# Mutating a nanobody against a Paenibacillus flavodoxin-like protein

The binder covers a mostly helical surface, edged by loop residues, on a flavodoxin-like domain-containing protein from Paenibacillus. Nonpolar side chains lie there alongside charges of both signs. All structures and binding effects here are computed, and none is measured.

Target: MITKAIYYFSLTGKTAALVEDINQQDFPVIRLNNKDPKQFEFGNEEVIVIGSPTYGRGVPPMYFKQIINELRSLTGRKIGLFGSGNTIYGEDFCGAIDTLEELLKQNNEIIFKYKFEGYPTDKVKNKFYEMLKLD

Starting nanobody: EVKLVESGGGLVQPGGSLRLSCAASGSISRFLFIGWYRQTPGKQRDLVADILKRIGTNYGDSVKGRFTISRDNTKNTVYLQMNSLKPEDTAVYYCYGEDLGGREYWGQGTQVTVSS

In silico complex, binder last:
């Protein structure tokens, strides 16, 4: 009965790999790379999970800027965040999801934030699947 | 209330360089976007460069490769290094910040004039 969806950006395939085996009837998965940012709207889901790589070409700064008002419009939702990065960057590791957390926590409940490095192993995927369980 | 104060503008010859500074009266880490716009007479303000917190930098097409934005969080200052300046870069340059809630902060502007 809980409505839910995953919205993600991926350029190198790492973020996409984390969600590739998810049964989309149970948890719809929407790739944002193919959506016109001027027309994009989140659905009415109670739970919204957002995935982004931290650097490279996964979430261009201009795309994020173009959808910023849609992000700000989210209220009363449960938000999961996940993202890939490289730990060599220290505080900048998965910085895009830290920025999303700061923005979204103002009007929403952040229910998890999951950072991973490289292409996800089965262990990384299984840990993510546990976070998607909403009970 | 946070104020933004620009410095470093002036007159420079074509091909020259300038570095603009924007000093904030409070922490710049509060800004989702911080950077620079410029305005020529009769035109709207155009993006020169900005920093989207922890995500990256954007540059206007006409300045890519010539200008570099940077910041120093300990000094609460944002810099614009302008190289290979052209007469078309003549404008008033404004420091700009936007917080997480969308509130906008503008400096008073500093004149940059590129002329022989």
């Amino acid at each position: 009965m809980i409505t839910k969806a995953i919205y993600y950006f991926s350029l190198t395939g790492k973020t996409a790999a984390l969600v590739e085996d998810i049964n989309q009837q149970d948890f719809p998965v929407i790739r944002l790379n193919n959506k016109d940012p001027k027309q994009f709207e989140f659905g009415n889901e109670e739970v919204i999970v957002i995935g982004s790589p931290t650097y490279g070409r996964g979430v261009p700064p201009m795309y994020f800027k173009q959808i910023i008002n849609e992000l700000r419009s989210l209220t009363g939702r449960k938000i999961g965040l996940f993202g890939s990065g490289n730990t060599i960057y220290g505080e900048d590791f998965c910085g895009a999801i830290d920025t999303l957390e700061e923005l979204l926590k103002q009007n929403n409940e952040i229910i998890f934030k999951y950072k991973f490095e490289g292409y996800p192993t089965d262990k990384v995927k299984n840990k993510f699947y546990e976070m998607l369980k909403l009970d | 209330e946070v104020k933004l104060v620009e410095s470093g503008g002036g007159l420079v010859q074509p091909g020259g360089s300038l570095r603009l500074s924007c000093a904030a009266s409070g922490s710049i880490s509060r800004f989702l976007f911080i950077g620079w716009y410029r305005q020529t007479p009769g035109k709207q303000r155009d993006l020169v460069a900005d920093i989207l917190k922890r995500i990256g930098t954007n540059y206007g097409d006409s300045v890519k490769g010539r200008f570099t934005i940077s910041r120093d969080n300990t000094k609460n200052t944002v810099y614009l290094q302008m190289n290979s300046l052209k007469p078309e870069d003549t404008a008033v340059y404004y420091c700009y910040g936007e917080d997480l809630g969308g509130r906008e902060y503008w400096g008073q502007g500093t004149q940059v004039t590129v002329s022989s």

Numbering runs sequentially along each chain, without an antibody scheme. Mutations are always in the binder, and each design is compared with its parent sequence, the best one so far.

## N58I and L100R

What happens with N58I in CDR2 and L100R in CDR3?

The predicted effect is strongly negative, with no reliable pose. In the parent, N58 hydrogen-bonds to the backbone of target M62, which isoleucine's side chain cannot do. L100 packs against target E102 and L103, and arginine there may be repelled by nearby target R72.

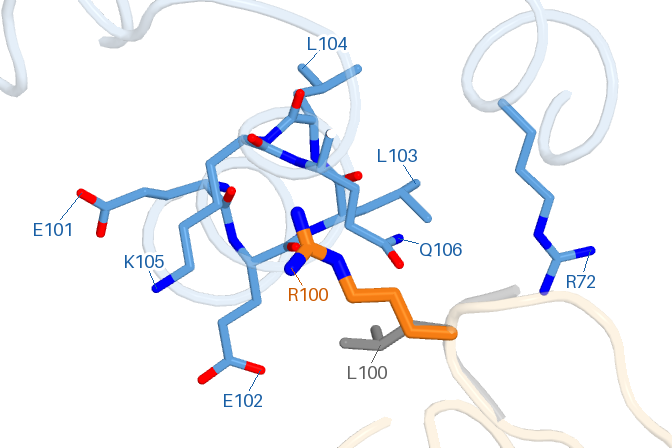
L100R overlaid on the parent pose near target R72, E102 and L103, with the old side chain gray, the new one orange and the target blue. Here and below, any dashes link polar atoms that lie close in one sampled model; the text goes by what most predictions agree on, which may be fewer bonds.

## L52N and E98W

How does the binder respond to L52N with E98W?

The pair is expected to hurt badly. CDR2's L52 rests on target P61 and F64, while CDR3's E98 forms a salt bridge with target R72. The model cannot place the variant confidently, perhaps because it gives up both a nonpolar contact and a charge pair.

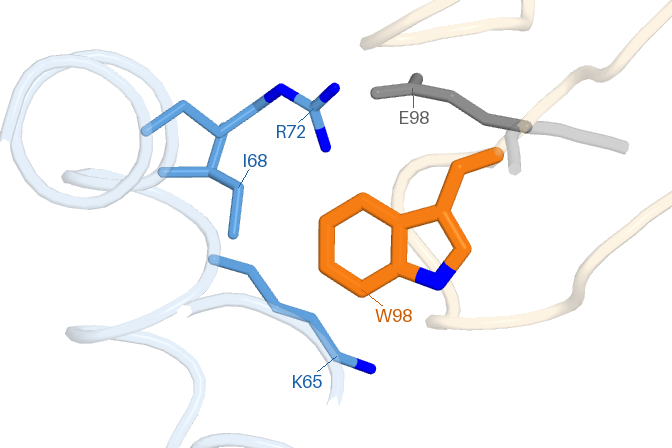
E98W with target K65, I68 and R72.

## T57G and L100I

What comes of combining T57G and L100I?

This design is far inferior by the score, and its position is uncertain. T57 in CDR2 only grazes target P61, but glycine could loosen the loop. Isoleucine branches closer to the backbone than leucine and may fit poorly against target L103.

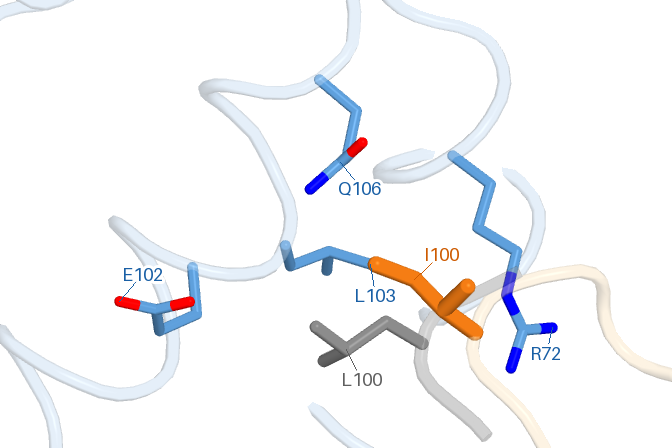
L100I with target R72, E102, L103 and Q106.

## F33Y and T57V

What do F33Y and T57V do?

They are predicted to be very harmful. CDR1's F33 packs against target K65, and tyrosine adds a hydroxyl to that ring, while valine removes one at the peripheral position 57. No dependable pose emerges, and the old contacts do not explain so large a loss.

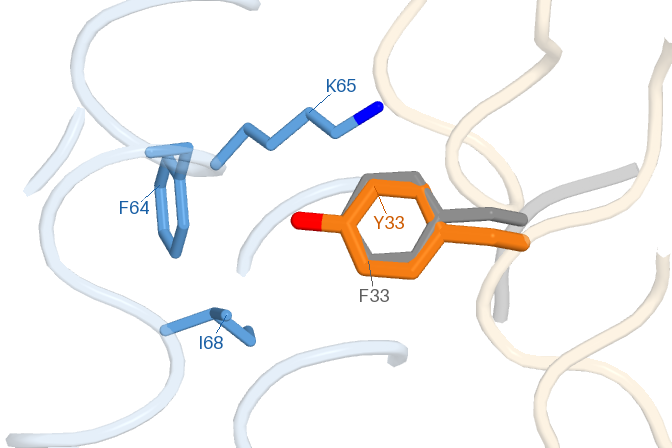
F33Y with target F64, K65 and I68.

## L52D and G102S

How does L52D fare alongside G102S?

The combination is predicted to diminish binding sharply, leaving no credible pose. Aspartate would bring a charge against nonpolar target P61 and F64, a plausible cost. Serine adds a side chain where CDR3's G102 just brushes target R72.

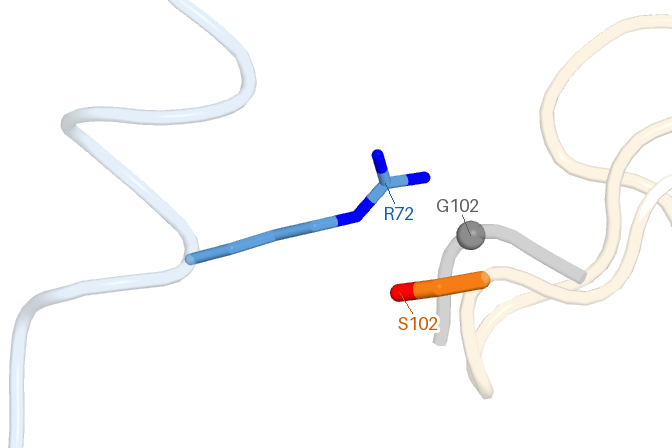
G102S overlaid on the parent pose near target R72.

## K53H and T57L

What follows from K53H and T57L in CDR2?

The predicted effect is heavily negative, and the binding mode is unresolved. K53 makes a backbone hydrogen bond to target T99 and a salt bridge with target E102. Shorter, mostly neutral histidine probably cannot keep that bridge, though leucine at 57 may also contribute.

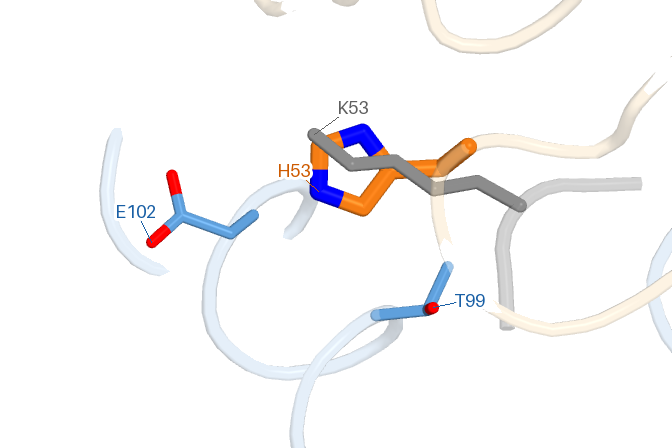
K53H with target T99 and E102.

## R54G and L100M

What is the result of R54G with L100M?

The design is predicted to boost binding. CDR2's R54 gives up its packing on target G95 and D98 and its salt bridge with target E102, and G54 instead forms a backbone-to-backbone hydrogen bond with target A96. Glycine may let the loop settle closer. M100 keeps leucine's backbone hydrogen bond to target R72 and its packing on target E102 and L103. Neither mutation can be credited alone, and both enter the parent sequence.

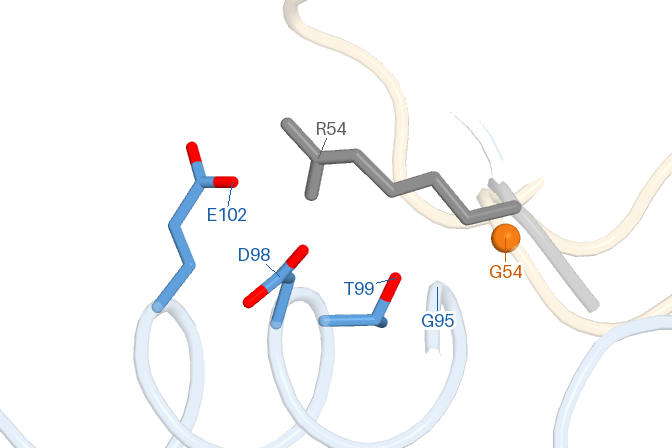
R54G with target G95, D98, T99 and E102.

## T57V and G101Y

How does the new parent take T57V and G101Y?

These mutations are expected to hurt considerably, and no convincing pose is found. CDR3's G101 lightly touches target R72 and Q106, where a rigid ring may fit awkwardly. However, T57V has now appeared in two losing designs and could share the blame.

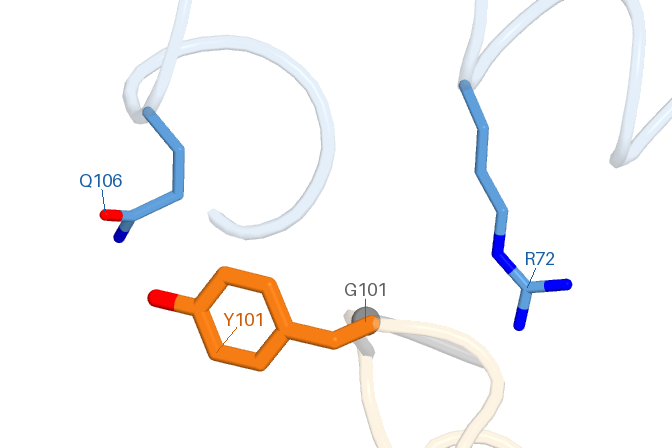
G101Y with target R72 and Q106.

## L32I and N58E

Where do L32I and N58E leave the design?

It is inferior by the score, again without a trustworthy pose. Isoleucine reshapes the side chain that CDR1 lays against target I68. Glutamate puts a charge beside target P61 and M62, which may suit those nonpolar residues poorly.

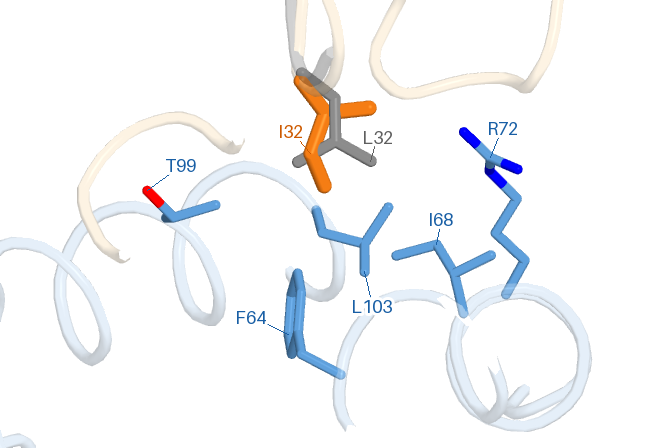
L32I with target F64, I68, R72, T99 and L103.

## K53M and M100I

What happens when K53M accompanies M100I?

The pair is predicted to be severely harmful, and the model settles on no clear complex. Methionine approaches lysine's length but lacks the charge to pair with target E102. Isoleucine at 100 features in a second loss, consistent with a poor fit near target L103 but not proof of one.

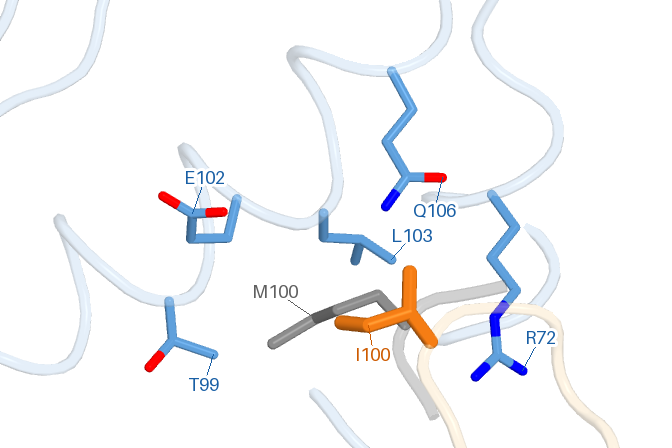
M100I with target R72, T99, E102, L103 and Q106.

## L52I and G102Q

What effect do L52I and G102Q have?

They are predicted to diminish binding greatly, and placement becomes unreliable. Isoleucine preserves the nonpolar character facing target P61 and F64. Glutamine is the bigger chemical change, adding bulk near target R72 where CDR3 may need glycine's flexibility.

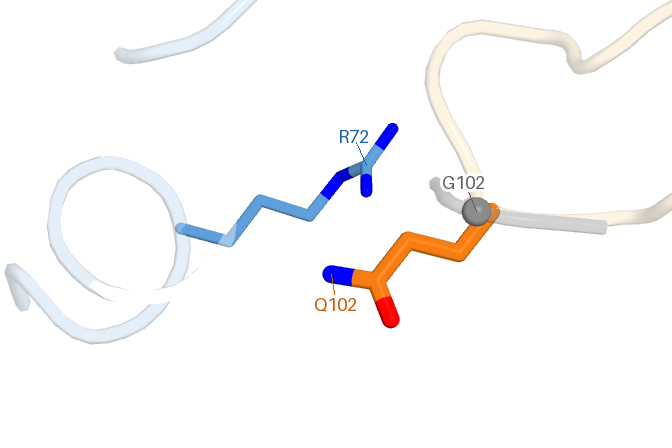
G102Q overlaid on the parent pose near target R72.

## N58L and G101R

How do N58L and G101R compare with the parent?

The predicted effect is positive. L58 loses asparagine's hydrogen bond to target M62 but extends its packing from target P61 and M62 to P60 and K65. R101 turns glycine's glancing contact into a hydrogen bond with target Q106. Elsewhere, binder L32 gains contact with target F64, and binder I55 with target Y55.

Both mutations are kept, though their shares of the gain are unknown. The lost hydrogen bond appears dispensable, so its absence alone is unlikely to explain the earlier N58I result.

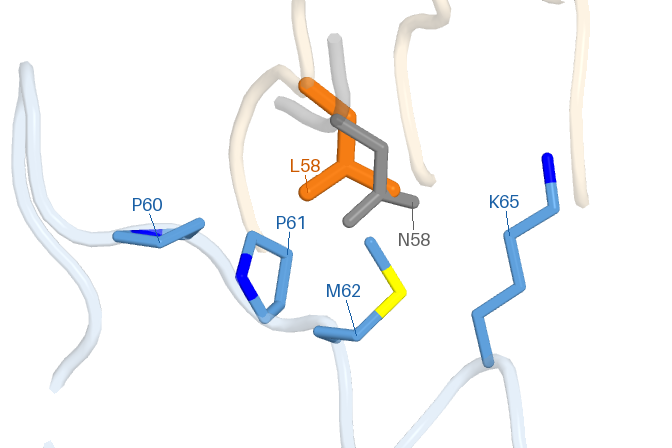
N58L with target P60, P61, M62 and K65.

## F33E and K53I

What do F33E and K53I bring?

The design is expected to hurt binding a great deal and has no well-defined pose. Glutamate might pair with target K65, but it removes the ring that packs on target K65 and I68. Isoleucine, meanwhile, cannot maintain lysine's salt bridge with target E102.

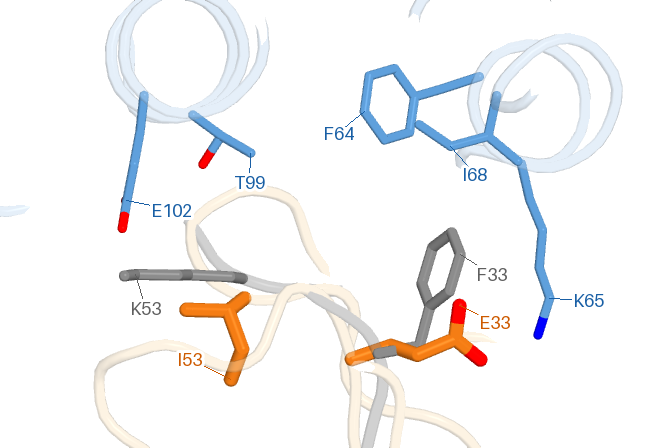
F33E and K53I overlaid on the parent pose near target F64, K65, I68, T99 and E102.

## L52I and T57I

What about L52I paired with T57I?

This design is superior by the score, and both mutations are carried forward. I52 packs on target P61 and F64 as leucine did, and I57 only skims target P61. Framework Y37 regains a hydrogen bond to target K65, present in the starting design. Binder I55 loses contact with target Y55 and T99, and binder L58 with target P60.

These shifts do not clearly explain the gain. They do show that L52I can be accommodated, which casts suspicion on G102Q in the earlier pairing, although the parent differed.

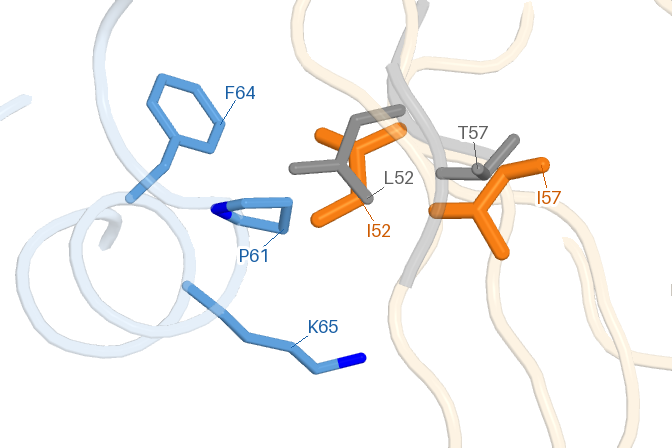
L52I and T57I with target P61, F64 and K65.

## L32Y and G102P

How do L32Y and G102P play out?

Their predicted effect is markedly negative, with the pose left in doubt. Tyrosine may crowd the spot where L32 meets target F64 and I68. Proline restricts the CDR3 backbone near target R72, possibly ruling out a shape that glycine allows.

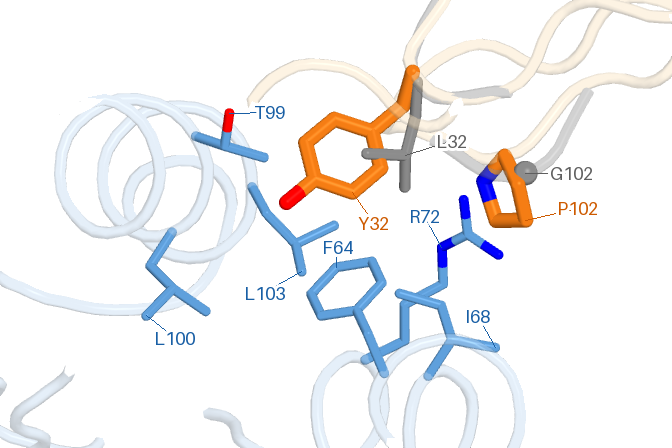
L32Y and G102P overlaid on the parent pose near target F64, I68, R72 and L103.

## I55S and E98S

What results from I55S together with E98S?

The two serines are predicted to be highly harmful, and no firm pose is obtained. Binder I55 packs against target P61, F64 and A96, a space small, polar serine probably cannot fill. E98S also removes the charge that pairs with target R72.

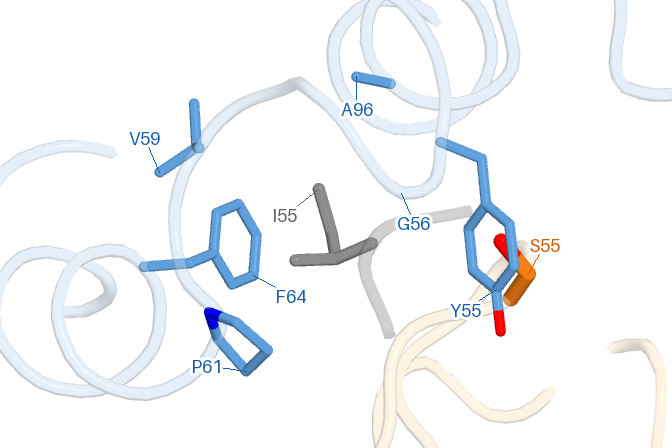
I55S overlaid on the parent pose near target Y55, P61, F64 and A96.

## L32W and G56M

What is the outcome of L32W and G56M?

The design is much inferior by the score and cannot be positioned with confidence. Tryptophan may be too large beside target F64 and I68. Methionine adds bulk where CDR2's G56 passes lightly over target Y55 and P61, so either could disturb the fit.

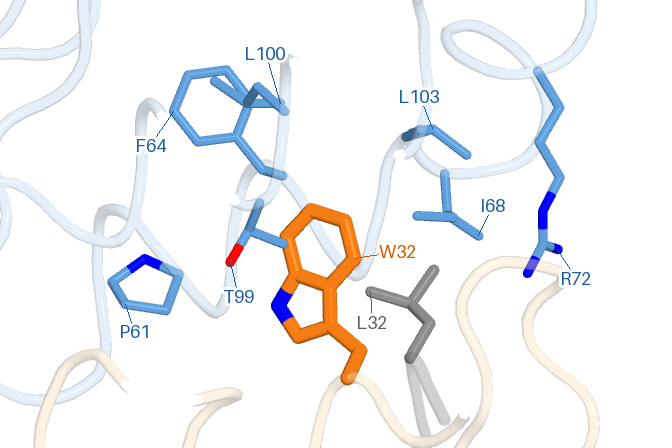
L32W with target P61, F64, I68, R72 and L103.

## The final sequence

Which design comes out best?

It carries L52I, R54G, T57I, N58L, L100M and G101R. It is predicted to bind far better than the starting nanobody, with moderate confidence in the modelled interface.

Final nanobody: EVKLVESGGGLVQPGGSLRLSCAASGSISRFLFIGWYRQTPGKQRDLVADIIKGIGILYGDSVKGRFTISRDNTKNTVYLQMNSLKPEDTAVYYCYGEDMRGREYWGQGTQVTVSS

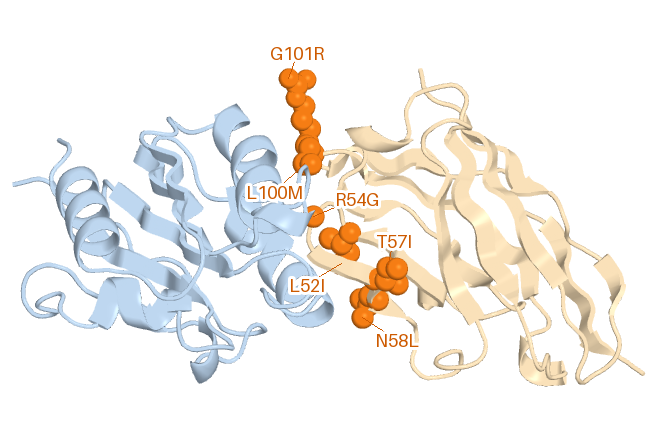
The whole final complex, with the target pale blue, the binder pale orange and side chains that differ from the start as orange spheres.

## What does this target want from a binder?

The predictions favor nonpolar coverage of target P61, M62, F64 and I68, supplied by binder L32, F33, I52, I55 and L58. Polar partners surround this patch: binder D50 and Y37 engage target K65, binder E98 pairs with target R72, and binder K53 with target E102.

They also favor glycine at binder 54, whose backbone bonds to target A96. In CDR3, the backbones of D99 and M100 hold target R72, flexible M100 packs on target E102 and L103, and R101 hydrogen-bonds to target Q106.

The predictions argue against removing the charges at binder 53 or 98, putting polar residues at 52 or 55, large rings at 32, isoleucine or arginine at 100, and replacing G102. Since every design changes two residues, these cautions are inferences. Exact shape and context seem to matter too: leucine at 58 and isoleucine at 57 appear in improved designs, while their close chemical relatives appear only in losing ones.